# Mutating an antibody against a Penicillium PiggyBac-derived protein

The surface this antibody covered was a patchwork of strands, loops and helix edges, where tyrosines and other nonpolar side chains lay among lysines and arginines. It belongs to a PiggyBac transposable element-derived protein domain-containing protein from Penicillium, and the sequence used may represent a single domain.

Target sequence: MEKKSTTDVFMSIPPEDALEIARGRKTNVYRSYPLPATVRRIWFYTTAPLQFIEYVVCISHNELESNTGAKQSTYGYNIHQVWMLKHPIYLHQAISRGILKAPPRKYCWATQSFLDSCPFYRQYPVRGPKEIVW

The binder was an antibody Fv, numbered here sequentially along each chain.

Starting sequences: VH: EVQLVQSGAEVKKPGSSVKVSCKASGGTSDPVIYSWVRQAPGQGLEWMGGILPSYDITNYAQKFQGRVTITADESTSTAYMELSSLRSEDTAVYYCAREVLPVRLIDSWGQGTLVTVSS VL: NFMLTQPHSVSESPGKTVTISCTRSSGNIGRYFVYWYQQRPGSAPTTVIYRNNKRPSGVPDRFSGSIDSSSNSASLTISGLKTEDEADYYCQSYDPELDAEVFGGGTKLTVL

Computed backbone of the complex, before any changes:
């Protein structure tokens, strides 16, 4: 039985942005599309040349994010905790294990089986409070 | 450039304990893991365990579970490894190593501490 | 659990290229990072490769690492071999069953 999470999504990110998040230099991520309000964690697929899942972040939804000069709405998500996978999951491994079908275009839901086998709170915390933030 | 300086060599009797220290001379704002690796005479490297002090996370090799305790003092940038119930087979050089997150680089190794266990 | 098997010794002339293998006995070597360490006689190890193929600052680009999934092995390649490269070399990877780091048995490189 393939159950989907209502709290955890995969999303693509360039390597340089992923590193800036991990070092605390970026504390927000912005997209032109909204995430469902139930999303609490984003598992980042880091794009070429790395092509693996390396970071998972705990987010809160910004309700009054200001858009300066933009033609379209911008949806912001504050990153208050960053976890680094002890071992990244390469794209080909993610596909062969049924975790991903392809690199995420916007976002896609994580399966419960993936989350059971790879819970975020067993990874390395690299930014944010000691407590698990659900 | 960081240096890890370990405490001096020790001679111990079987059944006793040893505590080795490892002080980092260079700081970083990034989280670090201190790992302990030993090398018996003429042998290869053997991982014992490690600590991520900023989050109070420890991990021990199963072989040493119950005999090894790894701790750290962030205020002095010092890690410790204590091994109890010593046997002659524990005679080895004990190394600490520092791994910087998120890049997963082991950027420094201590000079090693010889622990000799003899009756 | 698994073993990382390295050749006991390798030798080659200065200026040539040597490759040191590190074969994982079970599991998939491509799932877990491989590290390489150099240890000169009487000295502590130093890192020459991390995360499969990355060099720390100060390590010459003649050192390179690679993974071969078909043979389930990692390789350390040293080109333009110099006499100061004479050392013991260890690979390391992760055992997910034991949640532990595992070292290879080591390879003594002689530069003749």
């Amino acid at each position: 039985m393939e159950k989907k999470s209502t709290t955890d999504v995969f999303m693509s990110i360039p390597p340089e942005d992923a590193l800036e998040i991990a070092r605390g230099r970026k504390t927000n991520v912005y997209r032109s599309y909204p995430l469902p309000a139930t999303v609490r964690r984003i598992w980042f697929y880091t794009t070429a040349p790395l092509q693996f899942i390396e970071y998972v972040v705990c987010i809160s939804h910004n309700e009054l994010e200001s858009n300066t000069g933009a033609k379209q709405s911008t949806y912001g998500y504050n990153i208050h905790q960053v976890w680094m996978l002890k071992h990244p999951i390469y794209l080909h491994q993610a596909i062969s294990r049924g975790i991903l079908k392809a690199p995420p275009r916007k976002y896609c839901w994580a399966t419960q089986s993936f989350l059971d086998s790879c819970p975020f709170y067993r990874q390395y915390p690299v930014r944010g409070p000691k407590e698990i933030v659900w | 450039e960081v240096q890890l300086v370990q405490s001096g060599a020790e001679v111990k009797k079987p059944g006793s304990s040893v505590k080795v220290s490892c002080k980092a001379s260079g700081g970083t704002s990034d989280p670090v893991i201190y790992s302990w690796v030993r090398q018996a005479p003429g042998q290869g490297l053997e991982w014992m365990g490690g600590i991520l002090p900023s989050y109070d996370i420890t991990n021990y090799a199963q072989k040493f579970q119950g005999r090894v305790t790894i701790t750290a003092d962030e205020s002095t940038s010092t890690a410790y490894m204590e091994l109890s119930s010593l046997r002659s087979e524990d005679t080895a050089v004990y190394y600490c190593a520092r791994e910087v997150l998120p890049v997963r680089l082991i950027d420094s190794w201590g000079q090693g501490t010889l622990v000799t266990v003899s009756s | 659990n698994f073993m990382l098997t390295q050749p006991h010794s390798v030798s080659e002339s200065p200026g040539k290229t040597v490759t040191i293998s590190c074969t994982r006995s079970s599991g998939n070597i491509g799932r877990y990072f491989v590290y390489w360490y150099q240890q000169r006689p009487g000295s502590a190890p130093t890192t020459v490769i991390y995360r499969n193929n990355k060099r720390p600052s100060g390590v010459p680009d003649r050192f390179s690492g690679s993974i071969d999934s078909s043979s389930n092995s990692a390789s350390l390649t040293i080109s333009g071999l110099k006499t100061e490269d004479e050392a013991d070399y260890y690979c390391q990877s992760y055992d997910p069953e034991l949640d532990a780091e595992v070292f290879g048995g080591g390879t003594k490189l002689t530069v003749l």

All structures were computed rather than measured, so every effect on binding is a prediction. Each mutant was made from the best design so far, called the parent, and compared with it.

## Heavy-chain D56Y

When D to Y at heavy-chain position 56 was introduced, the predicted complex was weaker. This CDR-H2 aspartate had formed a salt bridge with target K130, which a neutral tyrosine cannot do. The mutant could not be placed reliably on the target, so its contacts remained unknown.

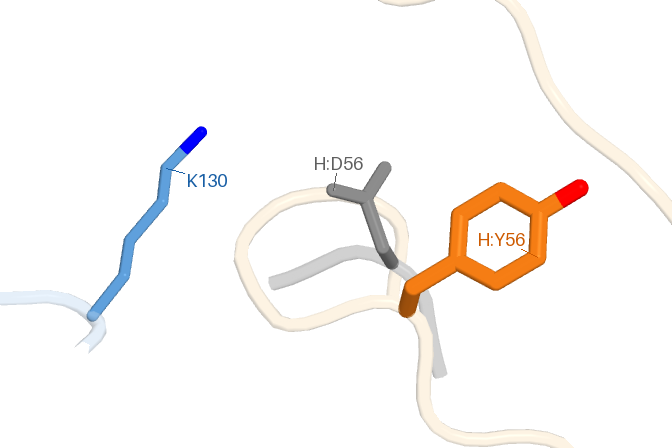
Heavy-chain D56Y beside target K130, with the old side chain in gray, the new one in orange and the target in blue. Only one of the repeated predictions is pictured each time, with dashes for its possible hydrogen bonds; the discussion ignores those that don't recur across predictions.

## Heavy-chain D30G and light-chain Y32A

Under D to G at heavy-chain position 30 and Y to A at light-chain position 32, modelled binding was worse. The aspartate had paired with target R23 and R127, while the tyrosine had rested against target H87. No trustworthy model of the complex emerged, and the missing charge, the missing ring or both could have been responsible.

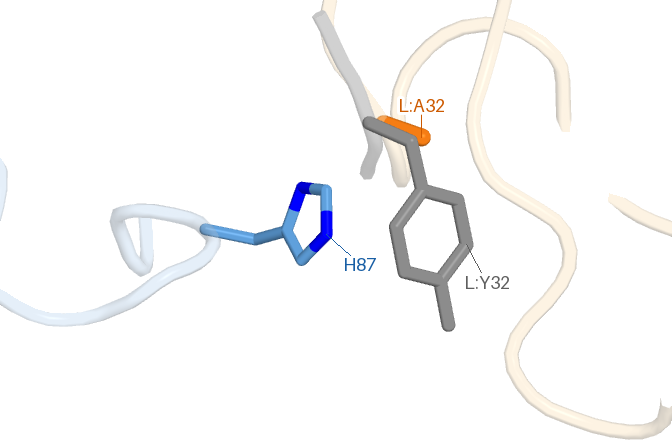
Light-chain Y32A near target H87, with the mutant overlaid on the parent's pose.

## Light-chain Y94D

For the mutant with Y to D at light-chain position 94, binding was expected to be stronger than the parent's. Both side chains lay against target H87 from CDR-L3, so the contacts did not explain the gain. A small acidic residue may simply have suited this basic surface. This mutant became the parent.

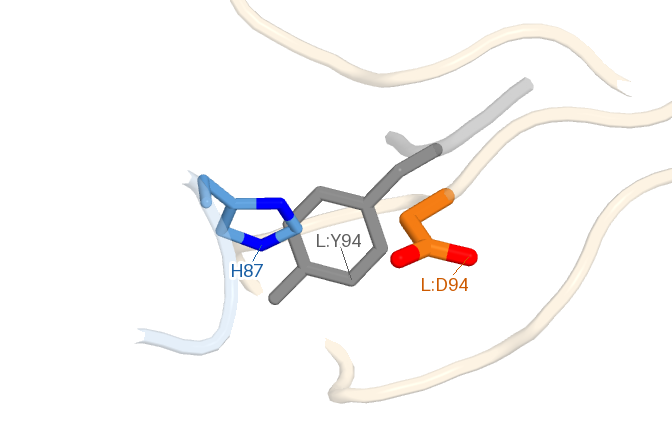
Light-chain Y94D beside target H87.

## Heavy-chain P31N

Judged against the parent, P to N at heavy-chain position 31 diminished predicted binding. The CDR-H1 proline had leaned on target V126, whereas asparagine hydrogen-bonded to that residue's backbone. Although the light chain gained some packing, heavy-chain D30 lost its salt bridges to target R23 and R127. Proline's rigid ring may have helped position that neighbor.

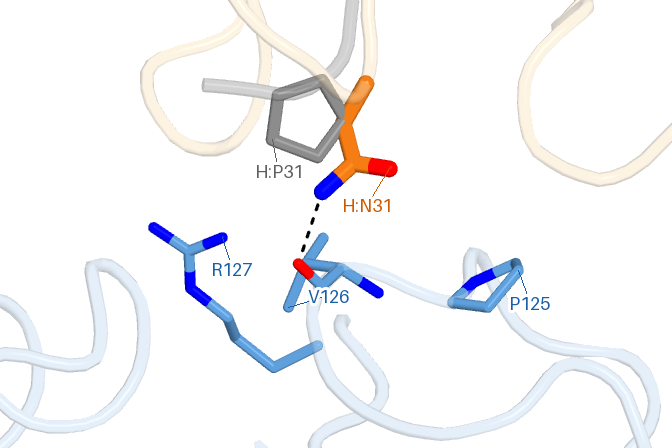
Heavy-chain P31N with target P125, V126 and R127.

## Heavy-chain S29Q and light-chain P96G

Given S to Q at heavy-chain position 29 and P to G at light-chain position 96, the antibody was predicted to bind worse. Before and after, these positions only grazed target R127 and H87, respectively, and light-chain D99 gained contact with target K86. The contacts offered no clear cause. Glycine might have loosened CDR-L3, but neither mutation was tested alone.

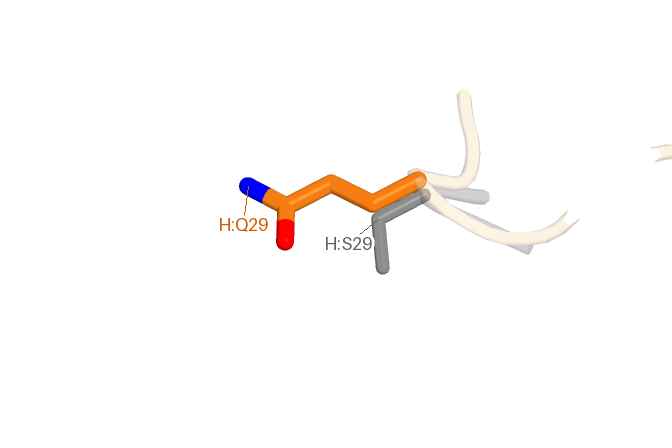
Heavy-chain S29Q, with no target residue near enough to be drawn.

## Light-chain R31Y and F33W

When R to Y at position 31 and F to W at position 33 entered the light chain, the modelled complex was tighter. In CDR-L1, the arginine had pressed against target R97, putting like charges together. Tyrosine instead hydrogen-bonded to target H92 and lay against Q93. Tryptophan kept phenylalanine's contact with target P88 and also reached F52, although light-chain G30 lost its backbone hydrogen bond to target Q93.

Relief of repulsion and a broader aromatic surface were both plausible contributors, and the mutations were carried forward together.

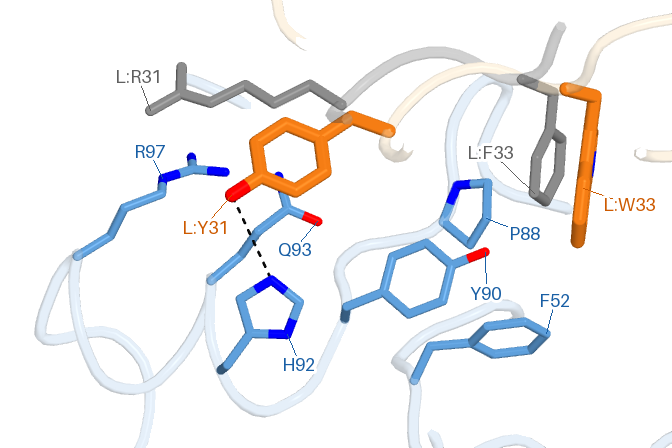
Light-chain R31Y and F33W with target F52, P88, Y90, H92, Q93 and R97.

## Heavy-chain S54V

Under S to V at heavy-chain position 54, computed binding was worse. Either residue only skimmed target K130, but the mutant lost the salt bridge between that lysine and heavy-chain D56. The branched valine may have disturbed the arrangement of CDR-H2.

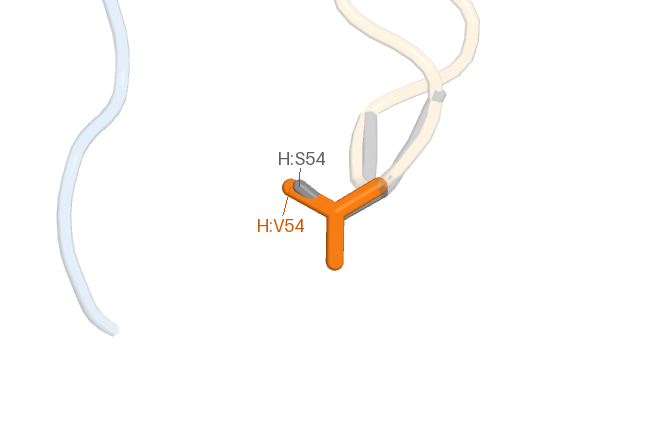
Heavy-chain S54V, with no target residue close enough to show.

## Light-chain P96N

For P to N at light-chain position 96, expected binding was far weaker than the parent's. Proline had just brushed target H87, and asparagine made no lasting contact. So small a change hardly explained so large a loss, suggesting that proline mattered for the shape of CDR-L3.

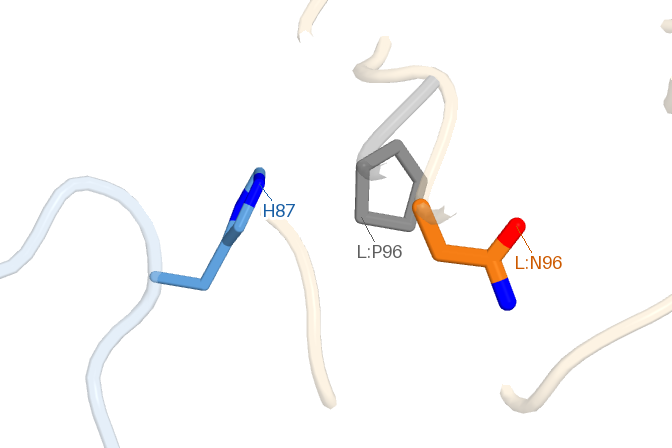
Light-chain P96N near target H87.

## Heavy-chain I33L and light-chain Y32L

Compared with the parent, I to L at heavy-chain position 33 plus Y to L at light-chain position 32 greatly diminished predicted binding. The isoleucine had nestled against target Y124, which its replacement scarcely reached. The light-chain leucine still met target H87, but without an aromatic ring. Altered branching and the lost ring could each have spoiled the fit, and their effects could not be separated.

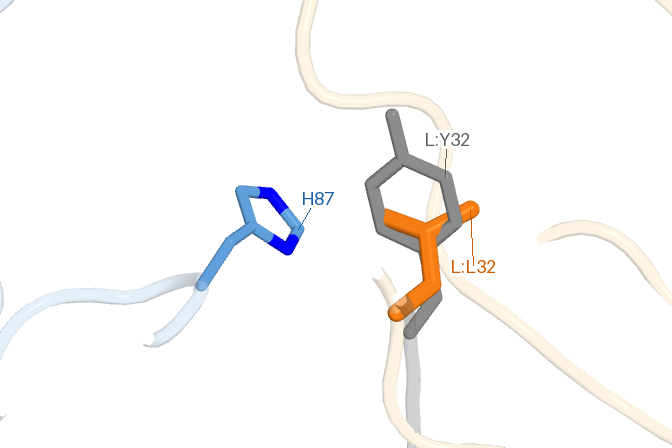
Light-chain Y32L beside target H87.

## Heavy-chain P31L

Given P to L at heavy-chain position 31, the antibody was expected to bind worse. Leucine preserved the contact with target V126, yet heavy-chain L101 lost its own. The salt bridges from heavy-chain D30 to target R127 and from heavy-chain D56 to target K130 also disappeared. Polar and nonpolar replacements had now both fared poorly, consistent with a backbone role for proline.

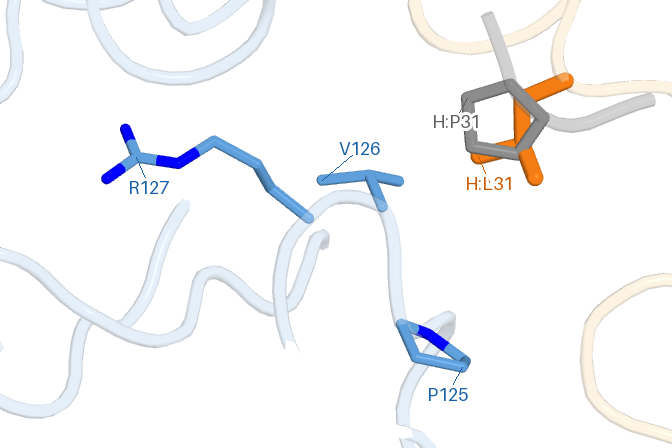
Heavy-chain P31L with target P125, V126 and R127.

## Light-chain W33F and D94W

When W to F at position 33 and D to W at position 94 were made in the light chain, the predicted complex was much weaker. Phenylalanine retained target P88 but no longer reached F52. The new tryptophan kept contact with target H87 and added a hydrogen bond to it, while heavy-chain Y55 gained target P129. These additions apparently could not offset the smaller ring at 33, the exchange of charge for bulk at 94, or both.

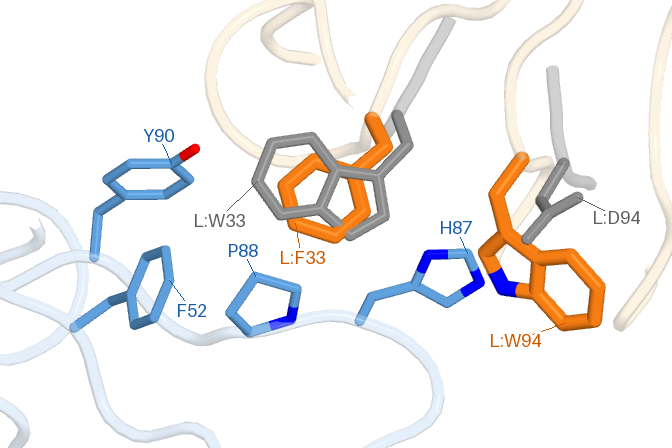
Light-chain W33F and D94W with target F52, H87, P88 and Y90.

## Heavy-chain P102L

Under P to L at heavy-chain position 102, modelled binding was better. This CDR-H3 proline had touched target A22, R23 and Y55, whereas leucine spanned target A22 and V126. Nearby, heavy-chain R104 gained packing against target K86 and a hydrogen bond to the backbone of L85, and heavy-chain Y55 settled against target R127.

Leucine's reach or its freer backbone may have improved the fit. The gain came even though heavy-chain P31 left target V126 and the salt bridges to target R127 and K130 were lost. This mutant became the parent.

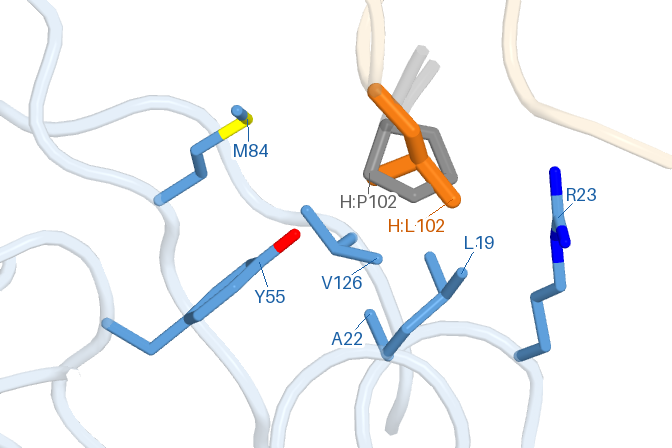
Heavy-chain P102L with target L19, A22, R23, Y55, M84 and V126.

## Light-chain R51Y

For R to Y at light-chain position 51, binding was expected to be much weaker than the parent's. The CDR-L2 arginine had lightly touched target L50 and F52, and tyrosine made equally faint contact with target E54 and Y90. Light-chain W33 gained packing against target Y90, but heavy-chain R104 lost its packing against target K86 and Y124, so the damage may have been indirect.

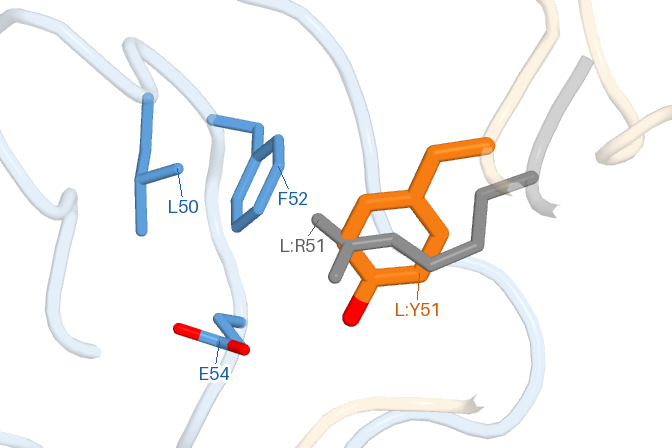
Light-chain R51Y with target L50, F52 and E54.

## Light-chain P96L

Judged against the parent, P to L at light-chain position 96 reduced computed binding. Leucine rested on target K86, where proline had only grazed target H87 and R122. Some contacts formed elsewhere, but heavy-chain R104 lost its packing against target K86 and its hydrogen bond to L85. As with glycine and asparagine, removing proline may have reshaped the loop.

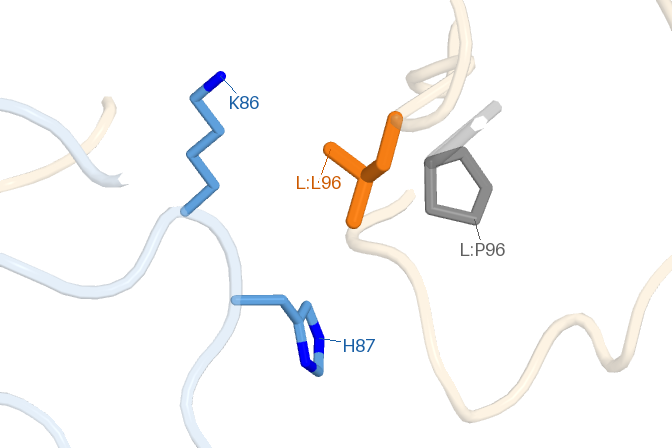
Light-chain P96L with target K86 and H87.

## Heavy-chain Y55L

Given Y to L at heavy-chain position 55, the antibody was predicted to bind far worse. The CDR-H2 tyrosine had covered target P125, V126, R127 and K130 while hydrogen-bonding to the backbone of R127 and G128. Leucine, shorter and without a hydroxyl, met only target Y124 and P125. Heavy-chain L52 and I57 also shifted from target P125 to Y124, suggesting that tyrosine had anchored the whole loop.

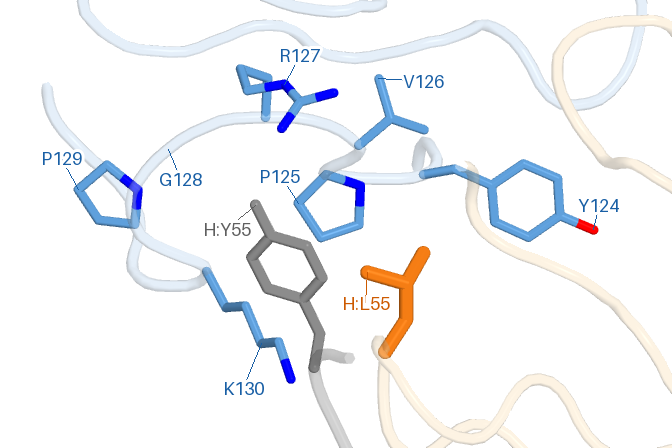
Heavy-chain Y55L along target residues Y124 through K130.

## Light-chain D99I

When D to I at light-chain position 99 was introduced, the modelled complex was far weaker. This CDR-L3 aspartate had formed salt bridges with target K86 and R122, while isoleucine hardly reached K86. Heavy-chain R104 also lost packing against target K86 and Y124. Leaving these basic target residues without their acidic partner probably contributed to the loss.

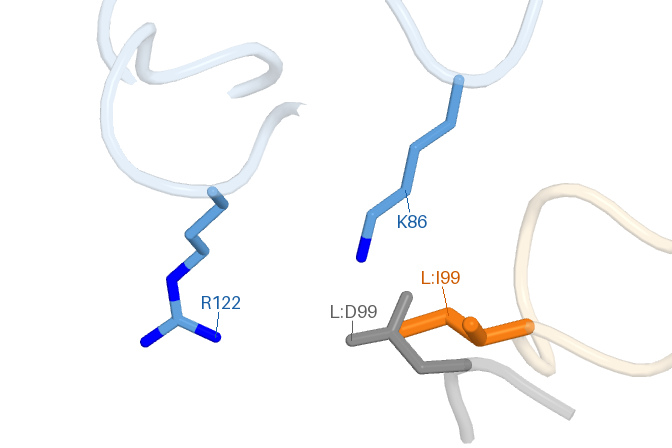
Light-chain D99I with target K86 and R122.

## The resulting design

The best design carried heavy-chain P102L with light-chain R31Y, F33W and Y94D. Its predicted binding was far better than the starting design's, and its interface was modelled with confidence.

Final sequences: VH: EVQLVQSGAEVKKPGSSVKVSCKASGGTSDPVIYSWVRQAPGQGLEWMGGILPSYDITNYAQKFQGRVTITADESTSTAYMELSSLRSEDTAVYYCAREVLLVRLIDSWGQGTLVTVSS VL: NFMLTQPHSVSESPGKTVTISCTRSSGNIGYYWVYWYQQRPGSAPTTVIYRNNKRPSGVPDRFSGSIDSSSNSASLTISGLKTEDEADYYCQSDDPELDAEVFGGGTKLTVL

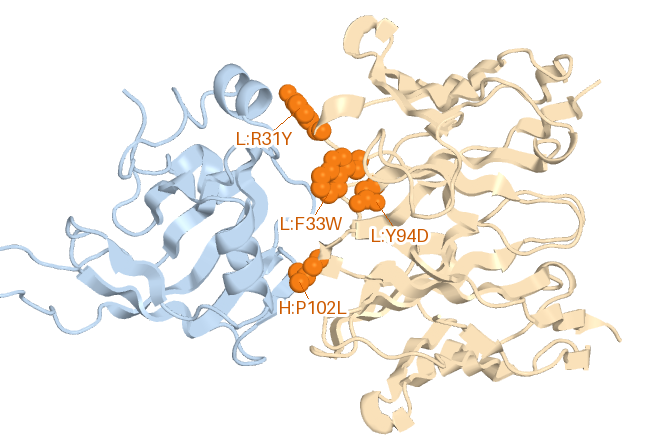
The whole final complex, with the target in pale blue, the binder in pale orange and side chains that differ from the start as orange spheres.

## What this target wants from a binder

On the heavy chain, the predictions favored a tyrosine at 55 that could both cover the target's P125 to K130 stretch and hydrogen-bond to its backbone. Aliphatic side chains at 33, 52, 57 and 101 lined target M84, Y124 and P125, and leucine was preferred to proline at 102. Heavy-chain R104 held the backbone of target L85 and K86, while heavy-chain D30 paired with target R23.

On the light chain, they favored an aromatic CDR-L1, with Y31 against target Q93 and R97, Y32 against target H87, and W33 against target F52 and P88 with a hydrogen bond to Y90. CDR-L3 did best with aspartates, at 94 beside target H87 and at 99 facing target K86 and R122.

The predictions argued against replacing heavy-chain Y55 or light-chain D99 with aliphatic residues, and possibly against placing a positive charge beside target R97. They also favored keeping heavy-chain P31 and S54 and light-chain R51 and P96. These made little direct contact in the final model, yet every replacement tried lowered predicted binding.